Tuning a nanobody against a VbhA domain protein

The target is an antitoxin VbhA domain-containing protein from an unclassified Mesorhizobium.

Target sequence: MGKSSPIELTDSEVRSAEHALLATKVRNSLLAECNHLERQGRPEVAAAHARFVNDLSYEQILRMRRAILGA

Starting nanobody, numbered sequentially: EVQLVESGGGLVQAGGSLRLSCAASGFDFEFSIMGWYRQAPGKQRVVVASIIDDDIIYYSNSVKGRFTISRDNAKNTVYLQMNSLKPEDTAVYYCAKSRGLLGFFSADGVEYWGQGTQVTVSS

The site is mostly helical. At the start, the binder's CDR2 and CDR3 loops cover a nonpolar patch around target Phe52 and Met64, while binder aspartates pair with target Arg42 and Arg63. Every structure and outcome here is computed, not measured. Each candidate makes replacements in the incumbent, the best binder so far.

Q: Is F104V a help, a hindrance, or neither?

A: A predicted help, and it is kept. In CDR3, Phe104 rests on target Phe52, whereas valine has no steady contact. Binder Ile52 and Leu101 now reach Phe52, and binder Asp55 adds a hydrogen bond to target Gln60. Removing the ring may let its neighbours settle closer.

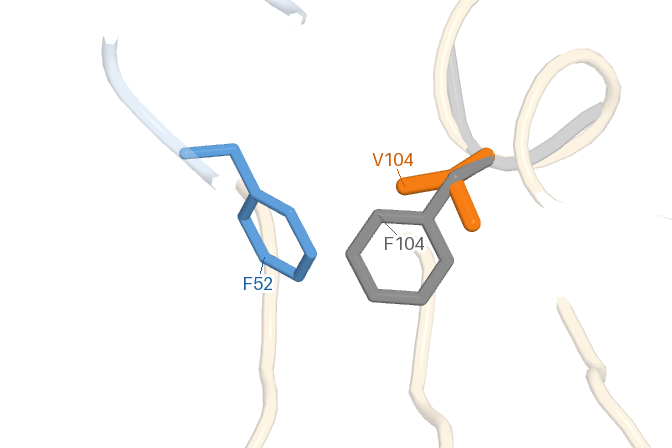
F104V beside target Phe52, with the old side chain gray, the new one orange and target residues blue. In every panel, a dashed line is a polar contact in that particular model; the text counts only contacts that most of the models share.

Q: Does I56L/Y58N/F105A weaken or strengthen the association?

A: It is predicted to weaken it, so the incumbent stays. All three original side chains touch target Phe52, and the candidate cannot be placed reliably. Losing two aromatic rings plausibly strips nonpolar cover, though no replacement is isolated.

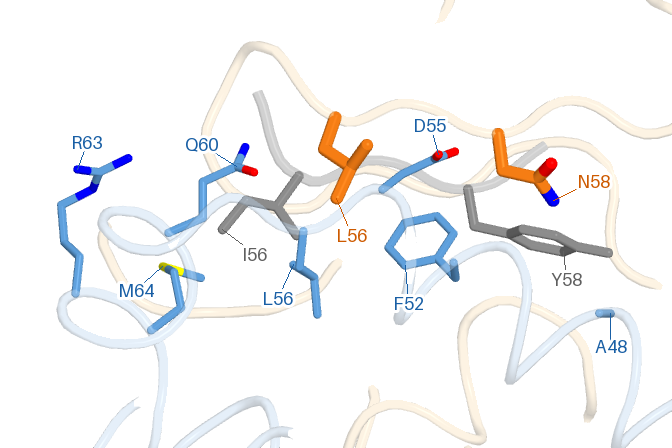
I56L and Y58N near target Ala48, Phe52 and Gln60.

Q: Were the binder to carry I56V/I57L/R99S, how would it fare?

A: Likely far worse, and it is dropped. Binder Ile56 lies against target Phe52 and Gln60, while binder Ile57 and Arg99 only graze the surface. With no trustworthy pose, the contacts leave the size of this loss unexplained.

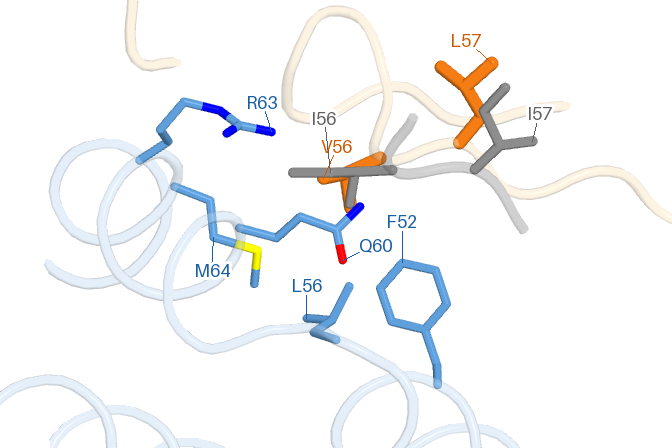
I56V and I57L near target Phe52 and Gln60.

Q: What is the net effect of F105S?

A: A large predicted loss, so it is rejected. In CDR3, Phe105 covers target Ala48, His49 and Phe52. Small, polar serine presumably cannot replace that surface, and no convincing complex emerges.

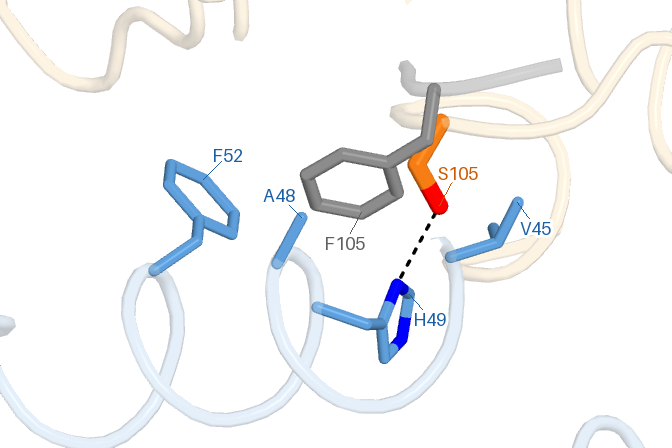
F105S near target Ala48, His49 and Phe52.

Q: What is the verdict on D53A/L102F/F105S?

A: A large predicted help, giving a new incumbent with a shifted pose. Ala53 gives up a salt bridge to target Arg63. Where Leu102 only brushes the target, Phe102 lies against its Glu33 and His36. Ser105 hydrogen-bonds to target His49, binder residues 103 to 105 make backbone hydrogen bonds to Glu33, and binder Leu101 reaches target Val26. Since F105S loses alone, serine apparently needs one or both companions to support this arrangement.

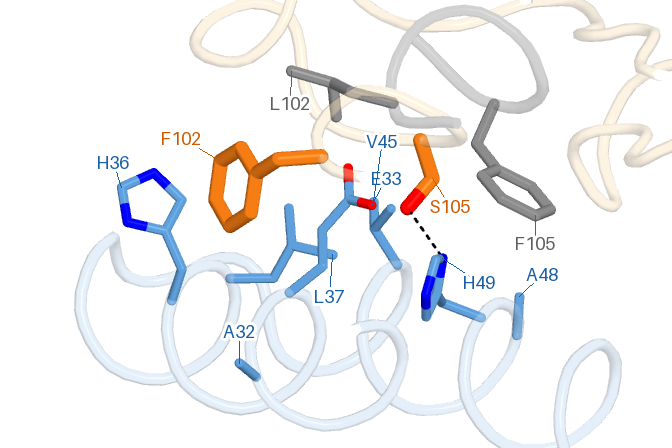
F105S and L102F near target Glu33, His36 and His49.

Q: Does the reversal S105F loosen or tighten the association?

A: It is predicted to loosen it greatly, so serine stays. The ring returns to target Ala48, His49 and Phe52, but the pose shifts, serine's hydrogen bonds vanish and binder Phe102 leaves target Glu33. This isolates Ser105 as important in its new setting.

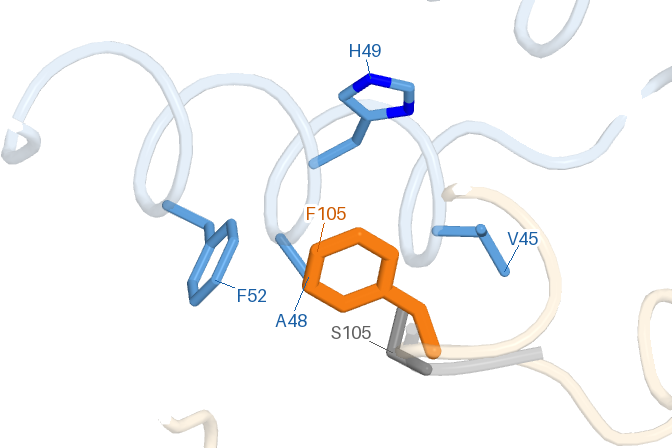
S105F near target Ala48, His49 and Phe52, with the old binder laid onto the new pose.

Q: How would L101V fare against the incumbent?

A: Likely far worse, so leucine stays. In CDR3, Leu101 spans target Val26, Ser29, Met64 and Ile68. Valine, one carbon shorter, probably cannot bridge them, and its pose is unresolved.

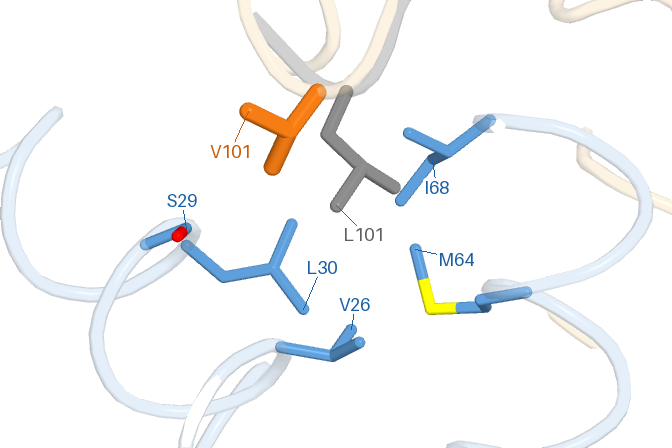
L101V near target Val26, Ser29, Met64 and Ile68.

Q: What does F31N/Y58F/S105E do to binding overall?

A: It brings a large predicted loss and is discarded, with no dependable pose. In the incumbent, Phe31 touches target Ala67 and Gly70, Tyr58 touches target Ala48 and Phe52, and Ser105 bonds to target Glu33 and His49. Glutamate could repel Glu33, but the other replacements may share the blame.

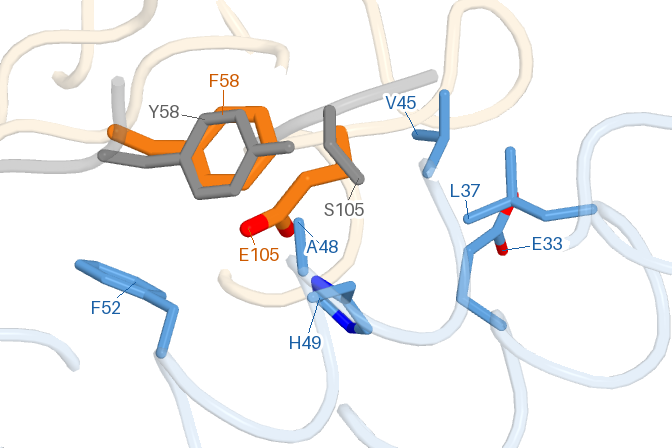
S105E and Y58F near target Glu33, His49 and Phe52.

Q: Does Y58M help, hinder, or do neither?

A: It is predicted to help and is carried forward. In CDR2, Met58 meets target Ala48 and Phe52 just as tyrosine does, while binder Asp108 loses its packing against target His36. Flexible methionine may fit more comfortably, but the contacts do not explain the gain.

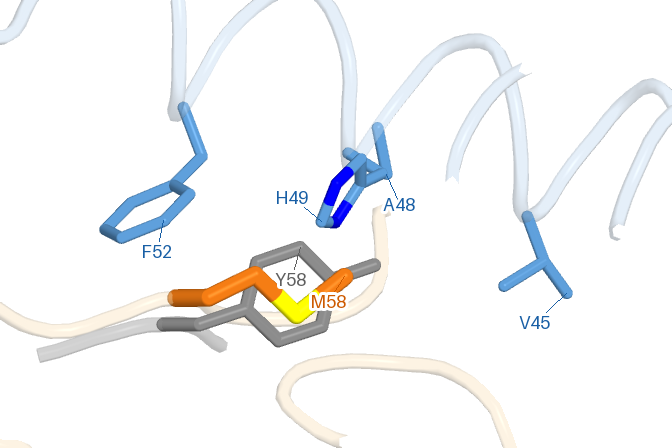
Y58M beside target Ala48 and Phe52.

Q: Does S105V weaken or strengthen binding?

A: It weakens predicted binding sharply and is rejected. Valine lacks the hydroxyl that suits target His49, and its branching may crowd the loop beside target Glu33. No reliable pose is available to confirm this.

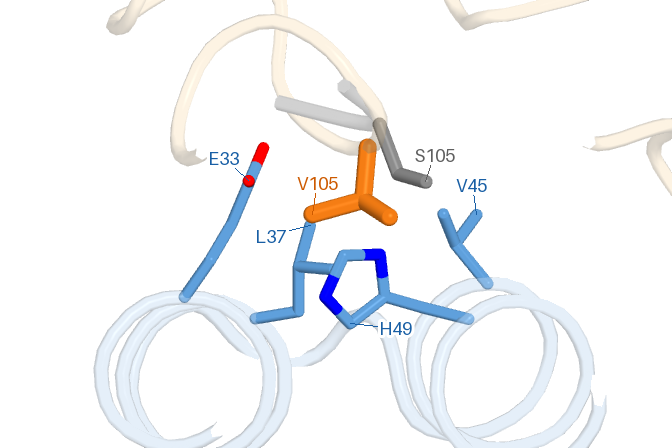
S105V near target Glu33 and His49, laid onto the earlier design's pose.

Q: Were the binder to carry G103H, how would it compare?

A: Likely worse, so glycine stays. The backbone bond to target Glu33 survives, but binder Phe102 trades target Glu33 and His36 for Ser29, and framework Gln44 stops packing against target Arg42. Binder Ser106 and Asp108 gain contacts, which apparently do not offset the disturbance.

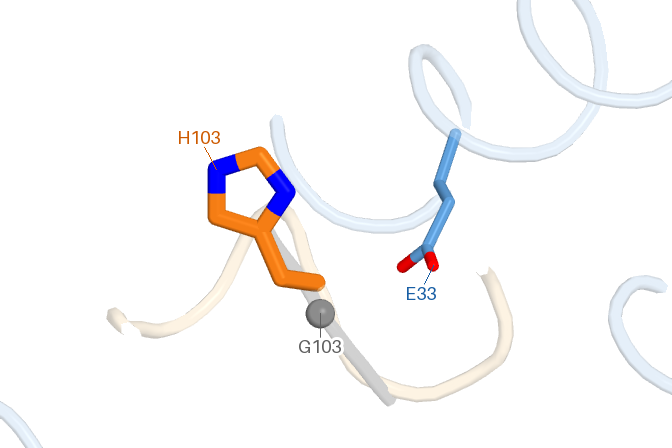
G103H beside target Glu33.

Q: What is the net effect of I56N/M58S/F102L?

A: A large computed loss, leaving the incumbent in place. Two nonpolar side chains on target Phe52 become polar, and the ring against target Glu33 and His36 disappears. Any of these could explain why the candidate finds no clear placement.

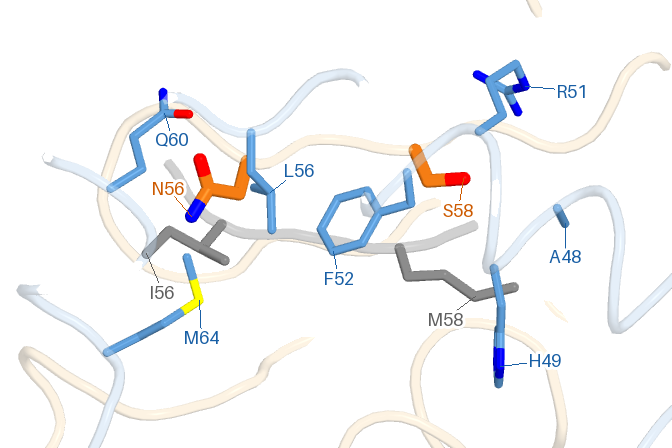
I56N and M58S near target Ala48, Phe52 and Met64.

Q: Is M58Q/Y59M/V104I a help or a hindrance?

A: A major predicted hindrance, and it is set aside. Gln58 keeps target Phe52 but loses Ala48, and position 59 loses its faint contact. Ile104 still touches target His49 and Phe52 but lacks valine's backbone bond to Glu33, while binder Asp55 loses its hydrogen bonds to target Gln60. Both loops seem to suffer, with no single cause established.

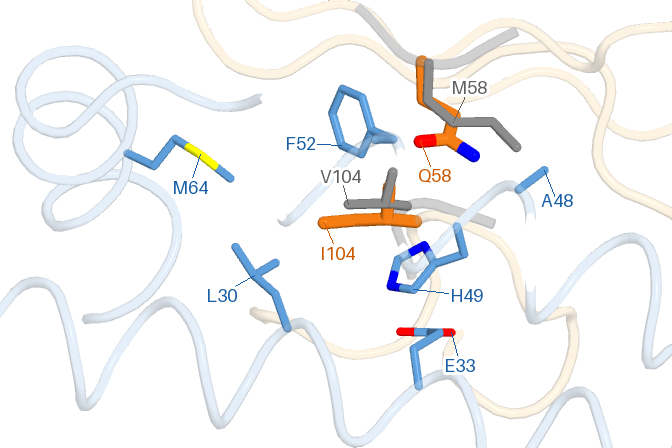
V104I and M58Q near target Glu33, Ala48, His49 and Phe52.

Q: Does L101Y/V104T/S106A strengthen or weaken the association?

A: It is expected to weaken it greatly and is dropped. The pose is uncertain, but tyrosine may be too bulky for leucine's place by target Val26 and Met64. Threonine also brings polarity toward target Phe52, and alanine removes a hydroxyl near target Glu33.

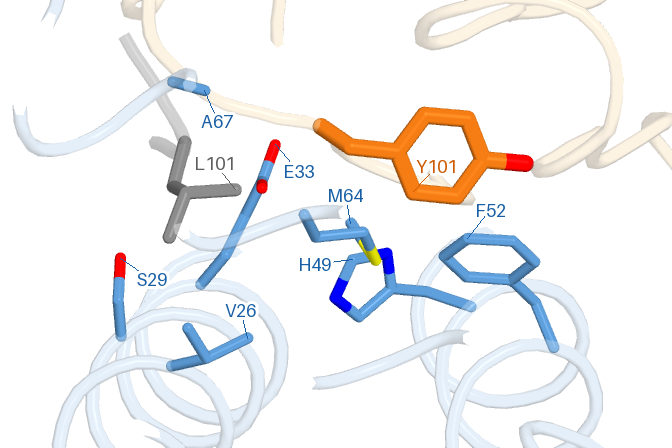
L101Y near target Val26, Ser29 and Met64, laid onto the earlier design's pose.

Q: How would I56V fare alone?

A: Likely worse, so isoleucine stays. Valine retains target Phe52, Gln60 and Met64 but no longer reaches Arg63, and binder Asp55 loses a hydrogen bond to Gln60. Isoleucine's extra carbon seems to help seat CDR2.

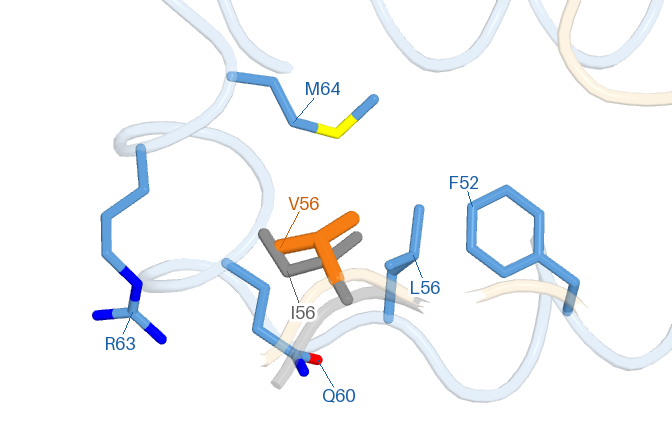
I56V near target Phe52, Gln60, Arg63 and Met64.

Q: What is the net result of I57T/M58Y/V104F?

A: A large predicted loss, with no credible pose, so nothing is kept. Besides altering the marginal Ile57, this undoes two earlier gains. A ring may crowd the place where binder Val104 now meets target Glu33, His49 and Phe52, though its share is unknown.

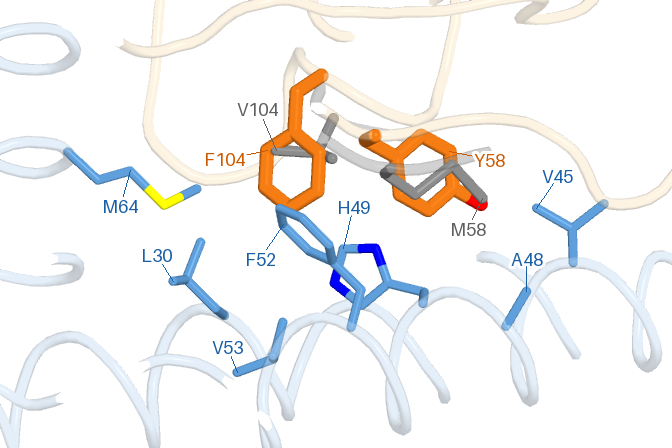
V104F and M58Y near target Ala48, His49 and Phe52.

Q: Is D108T a help, a hindrance, or neither?

A: Neither, really, as predicted binding is about the same, and the incumbent stays. Both residues hydrogen-bond to target His36. Threonine adds packing there, and binder Phe102 and Ser106 gain contacts, yet without clear benefit. The negative charge at this CDR3 position appears dispensable.

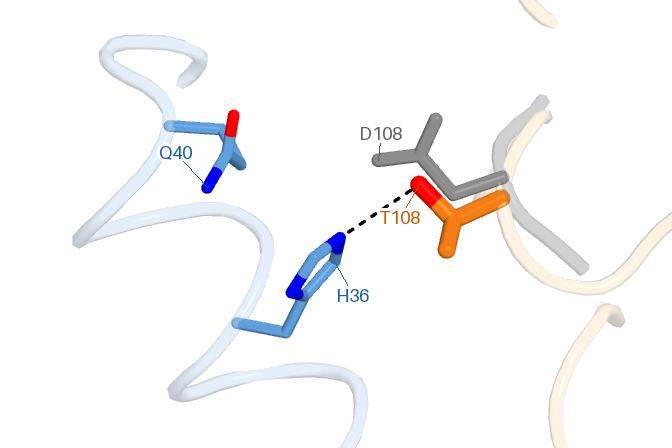
D108T beside target His36 and Gln40.

The best design carries D53A/Y58M/L102F/F104V/F105S. It is predicted to bind far better than the start, with a confidently modelled interface.

Final sequence: EVQLVESGGGLVQAGGSLRLSCAASGFDFEFSIMGWYRQAPGKQRVVVASIIADDIIMYSNSVKGRFTISRDNAKNTVYLQMNSLKPEDTAVYYCAKSRGLFGVSSADGVEYWGQGTQVTVSS

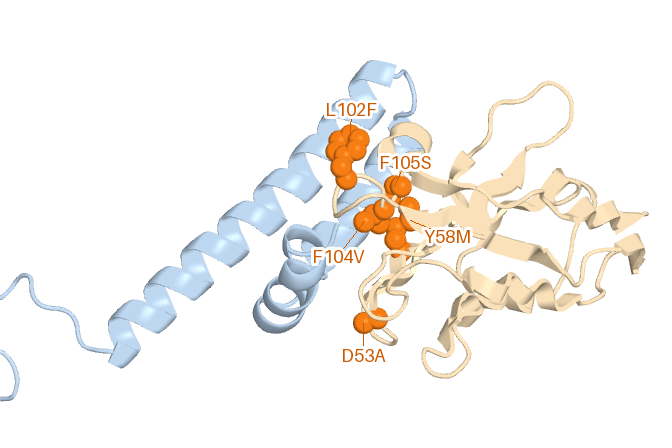
The final complex, with the target pale blue, the binder pale orange and side chains that differ from the start as orange spheres.

The predictions favor nonpolar cover over target Phe52 and Met64, supplied by binder Ile56, Met58, Leu101 and a compact Val104, with binder Asp55 pairing with target Arg63 alongside. They also favor CDR3 backbone hydrogen bonds from positions 103 to 106 to target Glu33, in a loop with aromatic Phe102, glycine at 103 and a small hydroxyl at 105. That serine succeeds here only in the company of D53A/L102F. Position 108 accepts aspartate or threonine as a partner for target His36.

The predictions argue against shortening binder Ile56 or Leu101, putting histidine at 103, or enlarging Ser105 once this loop arrangement is in place. Small polar residues at 56 and 58 also look unfavorable, though they appear only in combined replacements.